Client: One glutamate on a target helix has several binder side chains gathered around it. What am I looking at?

Consultant: A nanobody against a YCII-related domain-containing protein from Prymnesiophyceae. Every structure and binding effect here is computed, and none is measured.

Client: The target sequence is: MRRFERCLAAATPKVKPLHLLLYSYCDDAVERRQPFREAHLQAAEAAASRGDLLLGGALAQPVDGALLAFANASAARSFAEEDPYVKGGVVTNWTVREWSIVVGYLAEEIP

The starting nanobody is: QVKLQQSGGGLVQPGGSLRLSCAASESISSSTIMGWYRQAPGNQRELVATIRSDGKRKYADSVKGRFTISRDNAKNTVYLQMNNLEPGDTAVYYCNLYDDDITAADDNYWGQGTQVTVSS

Backbone model:
């Protein structure tokens, strides 16, 4: 009994929810994003350096959207509102959804 | 470091034709895409046409049937033949080169721009 409680107490910090910015891309997004790509990547790199953006990437085959995992919802919304991909029409729709991480190799790495 | 040198352009009447050229300074890989984009005053730069090294082409809806992109791989050069030009085609045209590999760290590259003016 006491050994079991000790193991459980050591193992269970609660994982914080992440905030997933969900992009839908226009048709031919790879071609259409090129004028905005450098500025978009610079904005993403700046957000990552601040600790706001944890992971970001485009969906593939087809490239029709993207997922960006943020530490907080206000950072995710601010990113989308200023994103060259949104202003330039590469992103046709975006939403921010809470993503409650339960399991995964990297789950303990989430700050 | 790839440099893109553009040539062609100018003033033409509606219904006229122009041909744009863009030469890359280095040999390009099989995953490389070359293309043309344009920017009218007060607008953002937009897609016109792209061509892969294997010759697969894509066009913006506004130019389909009027513009033809082609590529000479031996010269690392892309061409845009523009027929039946309209006043709405007036813009600065930019050559672009980028890599299709989503994991590539390479920057995309832009030519200096060429003015095309369609005026009656």

Consultant: Counting sequentially along each chain, without antibody numbering, that glutamate is the target's Glu31. The site is mostly helical and includes Val30, Gln34, Pro35 and Phe36, with Asp28 in a loop. All mutations are in the binder, and the residues they touch are the target's.

Client: In CDR3, Tyr98 rests against Val30 and Gln34. Does tyrosine 98 to lysine enhance binding?

Consultant: No, predicted binding is greatly diminished, with no reliable pose. A flexible, charged chain probably replaces the ring poorly beside nonpolar Val30.

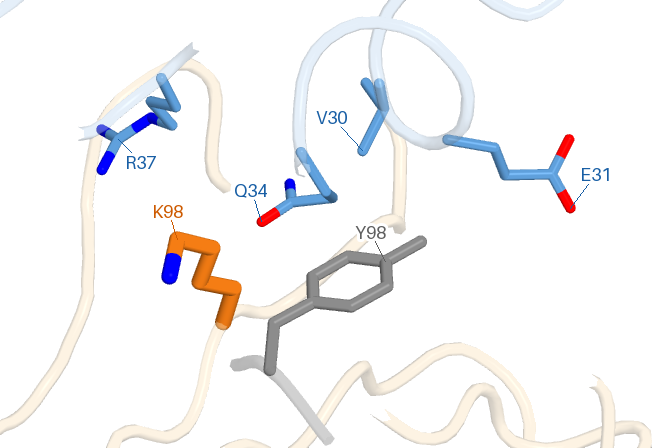
Tyrosine 98 to lysine near Val30, Glu31, Gln34 and Arg37, with the old side chain gray, the new orange and target residues blue. Each close-up shows one of several predicted models, with close polar atoms joined by dashes; the text follows the consensus of the predictions, so the two can differ.

Client: From the same contacts, does tyrosine 98 to phenylalanine bind more tightly or more loosely?

Consultant: More tightly, by prediction, and it becomes the running best. The ring keeps Val30 and Gln34 and adds Glu31. Dropping the hydroxyl may let it settle closer.

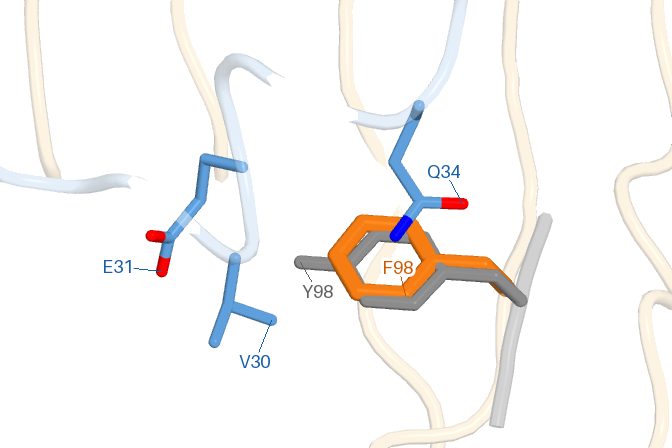
Tyrosine 98 to phenylalanine beside Val30, Glu31 and Gln34.

Client: Take threonine 50 to serine, lysine 58 to arginine, aspartate 100 to serine and asparagine 108 to serine. Thr50 touches Glu31, Lys58 forms salt bridges with Asp28 and Glu31, Asp100 grazes Val30, and Asn108 hydrogen-bonds to Gln34's side chain and backbone. What happens to the bound state?

Consultant: It is destabilised in the model. Ser50 still touches Glu31, but Arg58 pairs only with Asp28, Ser100 loses contact, and Ser108 misses Gln34's backbone. These losses may add up.

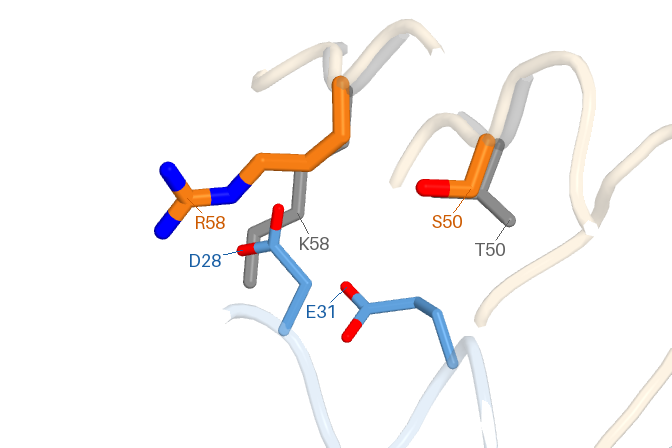
Lysine 58 to arginine and threonine 50 to serine, with Asp28 and Glu31.

Client: Do threonine 50 to asparagine, lysine 58 to histidine, phenylalanine 98 to leucine and asparagine 108 to lysine gain affinity together? The first three touch Glu31, and Asn108 holds Gln34.

Consultant: No, predicted affinity falls sharply, and no credible pose emerges. Disturbing both contact points at once may be too much.

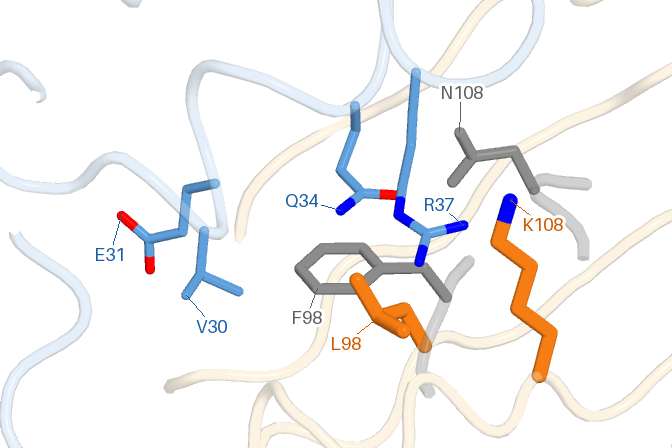
Phenylalanine 98 to leucine and asparagine 108 to lysine, near Val30, Glu31, Gln34 and Arg37.

Client: Next come phenylalanine 98 to tyrosine, aspartate 100 to methionine, alanine 105 to glutamate and asparagine 108 to histidine. Ala105's backbone bonds to Arg37, while the others meet Val30, Glu31 or Gln34. Is binding kept, gained or lost?

Consultant: Much is likely to be lost, and the pose is uncertain. The starting design docks with Tyr98, so that reversal alone seems an insufficient explanation.

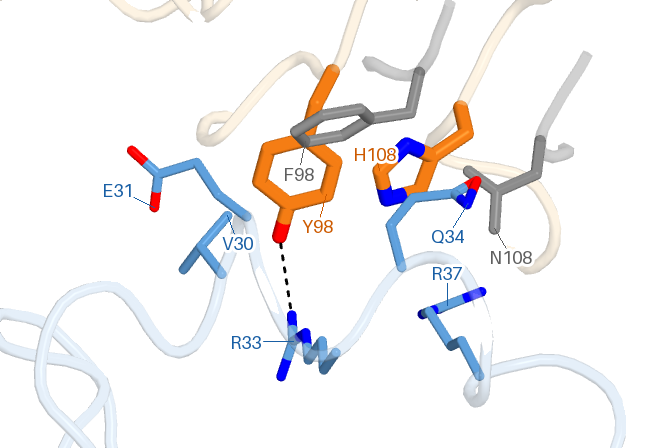
Phenylalanine 98 to tyrosine and asparagine 108 to histidine, near Val30, Glu31, Gln34 and Arg37.

Client: Summarise phenylalanine 98 to tyrosine with aspartate 100 to arginine, alanine 104 to glycine and aspartate 106 to glycine. Beyond the ring's packing, these brush Val30, Arg37 and Glu38 respectively.

Consultant: Greatly reduced predicted binding, without a dependable pose. Two glycines could leave CDR3 too flexible, though no mutation is isolated.

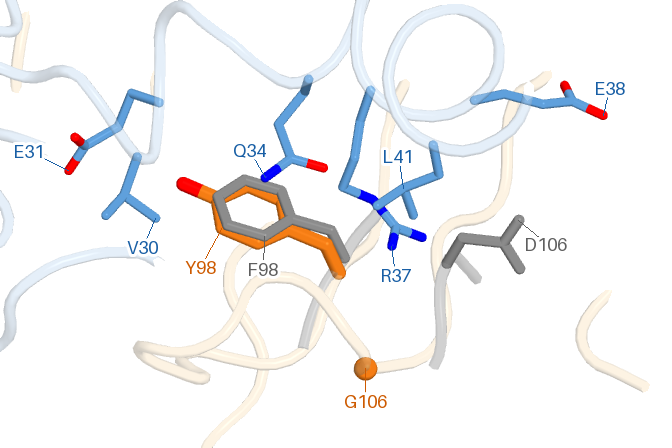
Phenylalanine 98 to tyrosine and aspartate 106 to glycine, near Val30, Gln34, Arg37 and Glu38.

Client: Is binding enhanced by threonine 50 to asparagine, phenylalanine 98 to serine, alanine 105 to glycine and aspartate 106 to asparagine? The originals meet Glu31, the Val30 patch, Arg37 and, faintly, Glu38.

Consultant: No, it is predicted to be far weaker, with no settled pose. Serine cannot fill the ring's space, which may contribute.

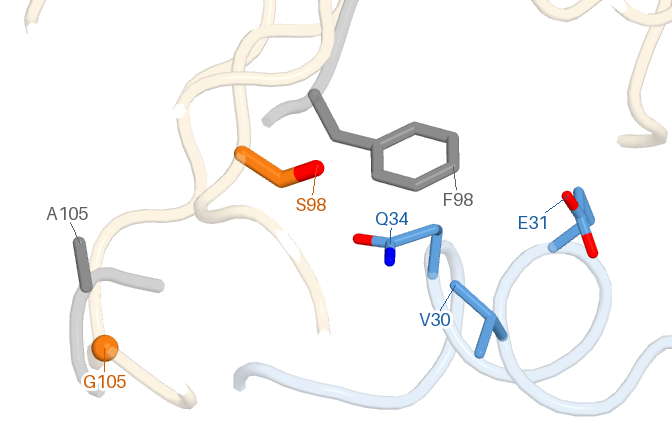
Phenylalanine 98 to serine and alanine 105 to glycine, near Val30, Glu31 and Gln34.

Client: Ile102 in CDR3 has no lasting contact. Is isoleucine 102 to serine tighter or looser?

Consultant: Neither; it is expected to bind about as well, and is not kept. Ser102's backbone bonds to Arg37, and the binder's Tyr37 and Ala105 gain packing on Glu31 and Leu41, without evident benefit.

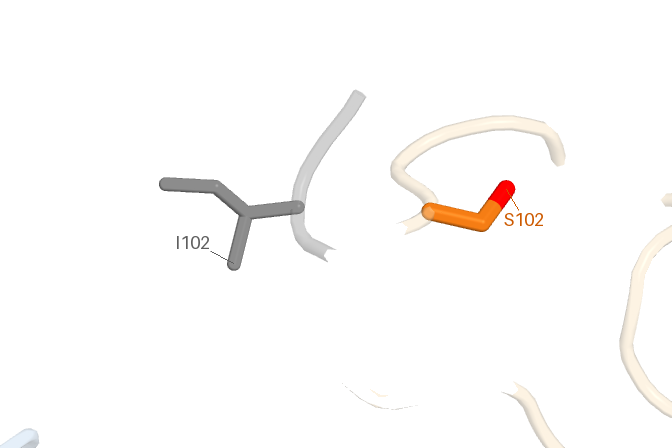
Isoleucine 102 to serine, with the old binder overlaid on the new pose and no target residue close enough to draw.

Client: Asp106 only skims Glu38. How does aspartate 106 to glutamate affect the bound state?

Consultant: The modelled state is essentially unaltered. Glu106 makes no stable contact, suggesting a peripheral position.

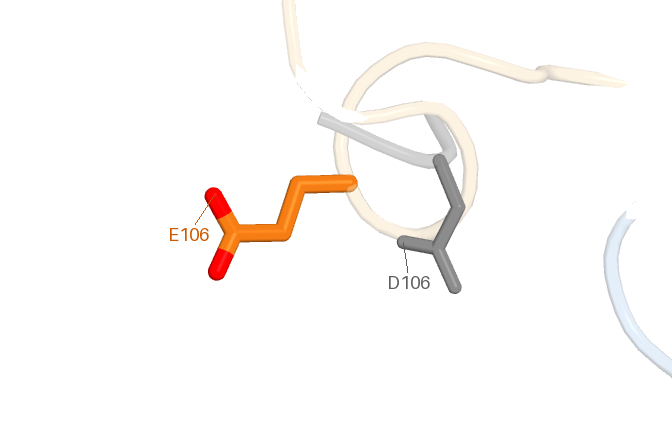
Aspartate 106 to glutamate, with the old binder overlaid on the new pose and no target residue nearby.

Client: Lys58 in CDR2 pairs with Asp28 and Glu31. Is lysine 58 to valine a gain-of-affinity mutation?

Consultant: No, predicted affinity is about unchanged, so the running best stays. Valine touches both acids, although the salt bridges go, as does the binder's Asn108 bond to Gln34's backbone. Exposed salt bridges often yield little, because water competes for the charges.

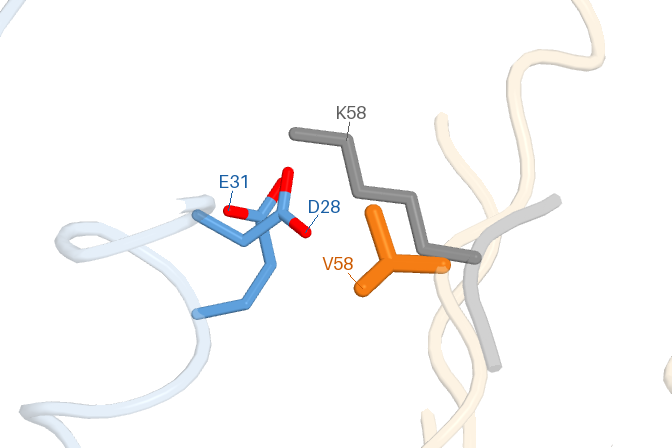
Lysine 58 to valine beside Asp28 and Glu31.

Client: Now combine isoleucine 33 to valine, lysine 58 to valine, isoleucine 102 to serine and threonine 103 to isoleucine. Only Lys58 has steady contacts, with those two acids. Keep, gain or lose?

Consultant: Likely to gain binding, and all four carry forward as the running best. Val58 packs against both acids, the other three make no steady contact, and the binder's Phe98 leaves Glu31. The contacts don't explain the gain, and Val58 and Ser102 are each neutral alone.

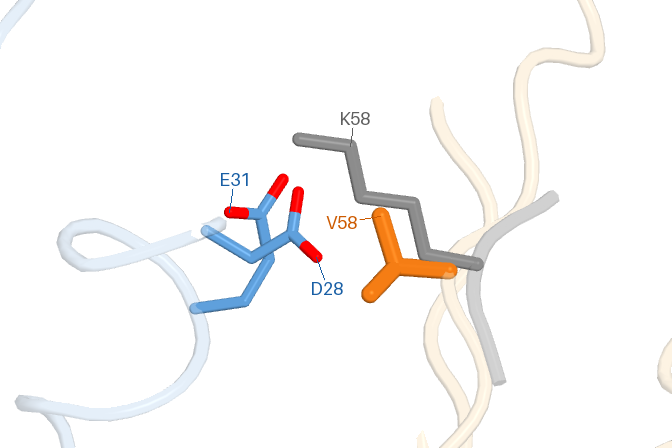
Lysine 58 to valine within the combined variant, beside Asp28 and Glu31.

Client: Asn96 in CDR3 lightly touches Gln34. What is the consequence of asparagine 96 to phenylalanine?

Consultant: Sharply reduced predicted binding. The ring packs against Gln34, but the binder's Asn108 and Trp110 lose that residue and its Leu47 loses Glu31. The bulk apparently displaces useful neighbours, and a new salt bridge from binder Lys56 to Asp28 does not compensate.

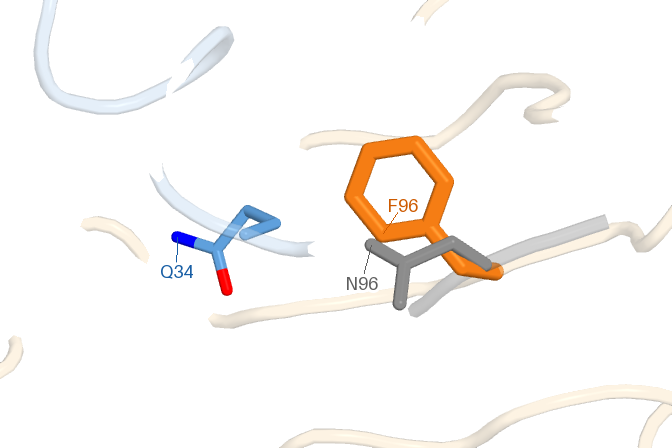
Asparagine 96 to phenylalanine beside Gln34.

Client: Do threonine 50 to serine, arginine 52 to methionine, tyrosine 59 to glutamate and asparagine 96 to arginine enhance binding? In the running best, Thr50 touches Glu31, Arg52 forms a salt bridge with it, Tyr59 grazes Arg32, and Asn96 grazes Gln34.

Consultant: No, computed binding is greatly diminished, with no trustworthy pose. Crowding at 96 could again matter, as could removing Glu31's charged partner.

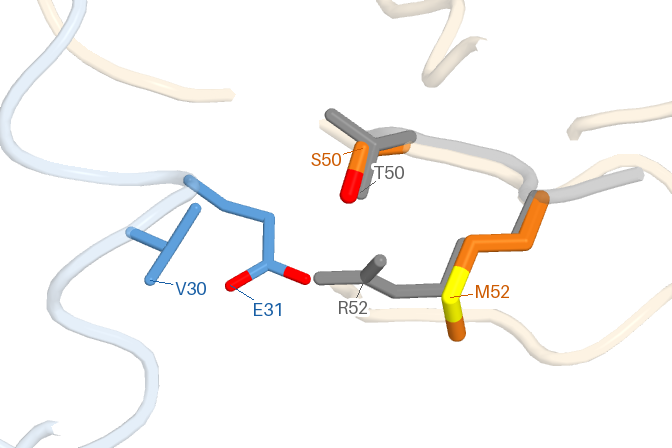
Arginine 52 to methionine and threonine 50 to serine, overlaid on the earlier pose near Val30 and Glu31.

Client: Asp106 now has no steady contact. Is aspartate 106 to glutamate tighter or looser in this background?

Consultant: Neither, the model says. The longer acid finds no partner either.

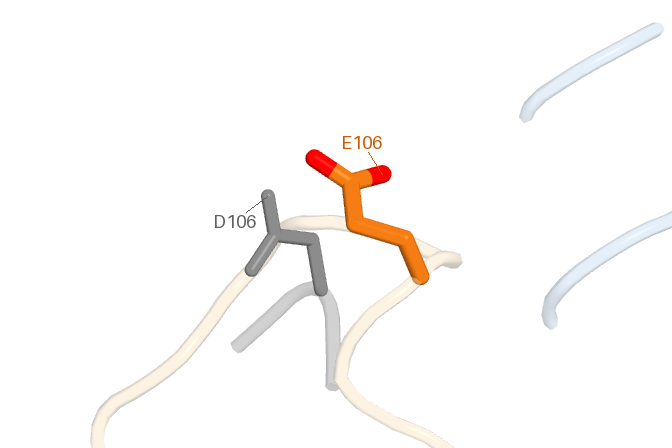
Aspartate 106 to glutamate, with the old binder laid over the new pose and no target residue in range.

Client: Ser31 in the binder's CDR1 makes no regular contact. What does serine 31 to asparagine do to the bound state?

Consultant: It is predicted to be unaltered, presumably because asparagine also stays clear of the target.

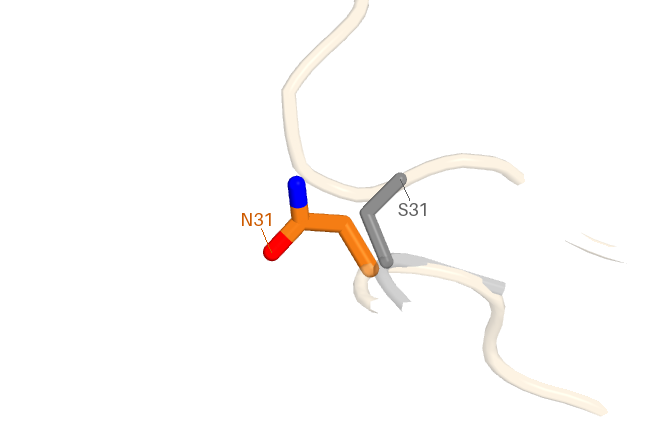
Serine 31 to asparagine, with no target residue close enough to draw.

Client: Does affinity rise with serine 29 to asparagine, aspartate 100 to leucine, isoleucine 103 to threonine and alanine 104 to arginine? Only Asp100 touches the target, faintly, at Val30.

Consultant: No, expected affinity holds level, and none is kept. Leu100 still grazes Val30, Thr103 brushes Arg37 and Leu41, and Arg104's backbone bonds to Arg37. The binder's Phe98 gains Glu31 as its Leu47 loses it. This edge seems to rearrange at little cost.

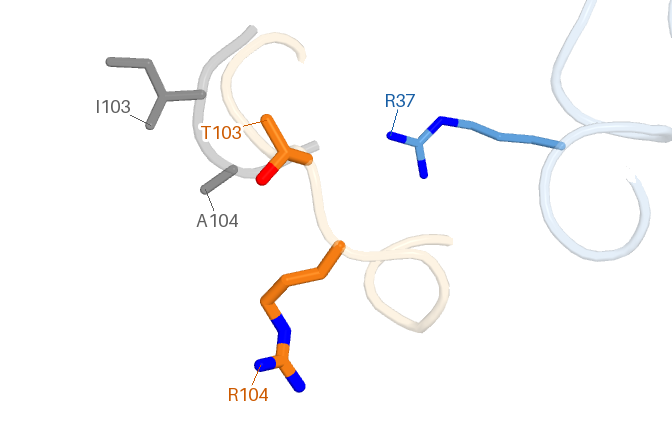
Isoleucine 103 to threonine and alanine 104 to arginine near Arg37, with the old binder overlaid on the new pose.

Client: Consider arginine 52 to leucine, valine 58 to tyrosine, aspartate 100 to phenylalanine and asparagine 108 to glutamine. The originals engage Glu31, both acids, Val30 faintly, and Gln34. Keep, gain or lose?

Consultant: Likely to lose binding, and the pose shifts. Leu52 meets Glu31 and Pro35, Tyr58 moves to Pro35 and Phe36, Phe100 covers Val30 and Glu31, and Gln108 merely brushes Gln34. The new packing apparently cannot replace the salt bridge and hydrogen bond.

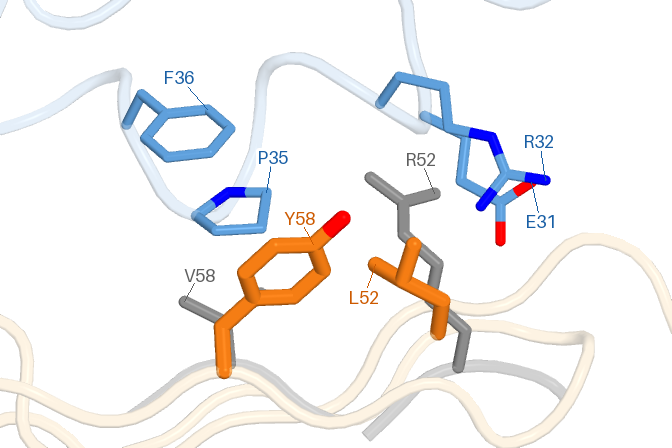
Arginine 52 to leucine and valine 58 to tyrosine near Glu31, Arg32, Pro35 and Phe36, with the old binder overlaid on the new pose.

Client: Ile28 in CDR1 has no persistent contact. Summarise isoleucine 28 to leucine.

Consultant: Essentially unaltered predicted binding, which fits a conservative swap away from the interface.

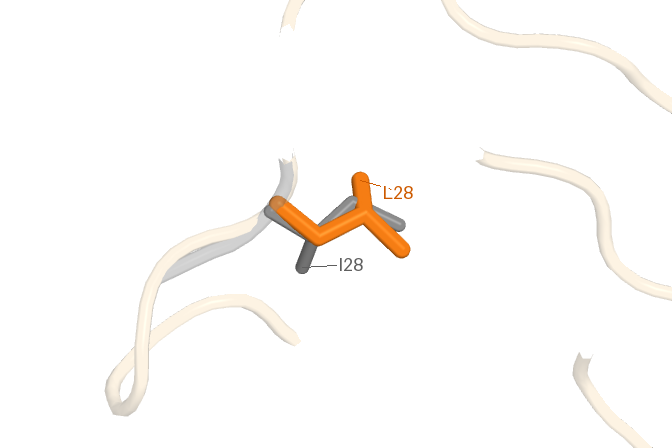
Isoleucine 28 to leucine, with no target residue nearby.

Client: Asn108 hydrogen-bonds to Gln34. Does asparagine 108 to tyrosine enhance binding?

Consultant: No, predicted binding is diminished. Tyrosine gives up that bond and lies against Glu38, while Glu31 gains the binder's Phe98 and loses its Leu47. A short amide probably suits Gln34 better.

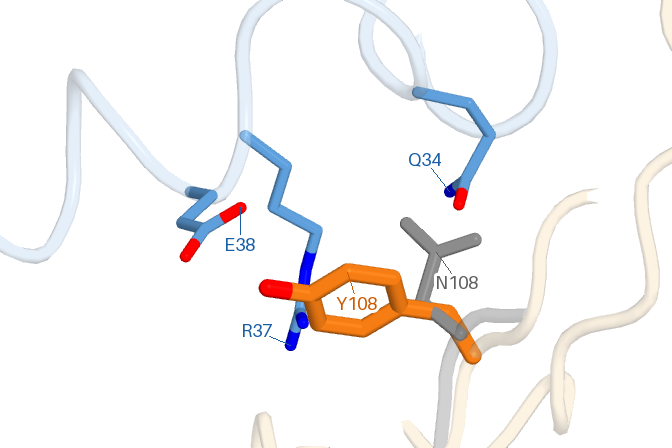
Asparagine 108 to tyrosine near Gln34, Arg37 and Glu38.

Client: Which design is best overall?

Consultant: The one carrying Val33, Val58, Phe98, Ser102 and Ile103. It is predicted to bind better than the start, with moderate confidence in its interface.

Its sequence is: QVKLQQSGGGLVQPGGSLRLSCAASESISSSTVMGWYRQAPGNQRELVATIRSDGKRVYADSVKGRFTISRDNAKNTVYLQMNNLEPGDTAVYYCNLFDDDSIAADDNYWGQGTQVTVSS

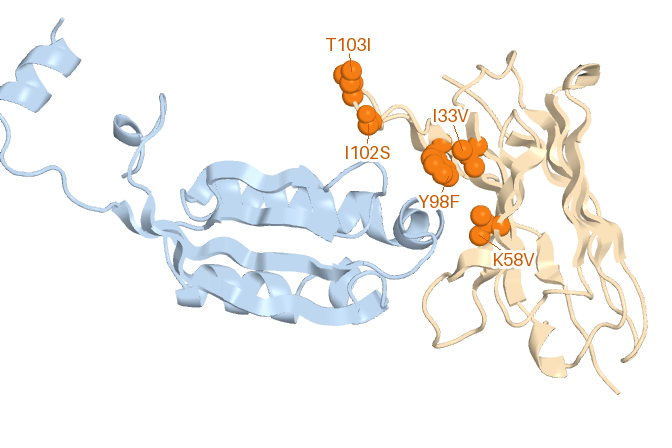
The final complex, with the target pale blue, the binder pale orange and side chains differing from the start as orange spheres.

Client: So what does this target want?

Consultant: The predictions favor a close fit around its Glu31, Gln34 and Pro35. The binder's framework supplies much of this, though it is never varied: Tyr37 bonds to Glu31's backbone, Tyr37 and Trp110 cover Gln34 and Pro35, and Gln44, Arg45 and Leu47 meet Phe36, Pro35 and Arg32 respectively.

In the binder's loops, they favor phenylalanine at 98 against Val30 and Gln34, asparagine at 108 for hydrogen bonding, and a small residue at 96. Thr50 and Arg52 suit Glu31, although neither is changed alone, and position 58 needs no charge. The tested CDR1 positions and 106 tolerate conservative swaps. Avoid lysine at 98, bulk at 96 or 108, and replacing several central contacts at once.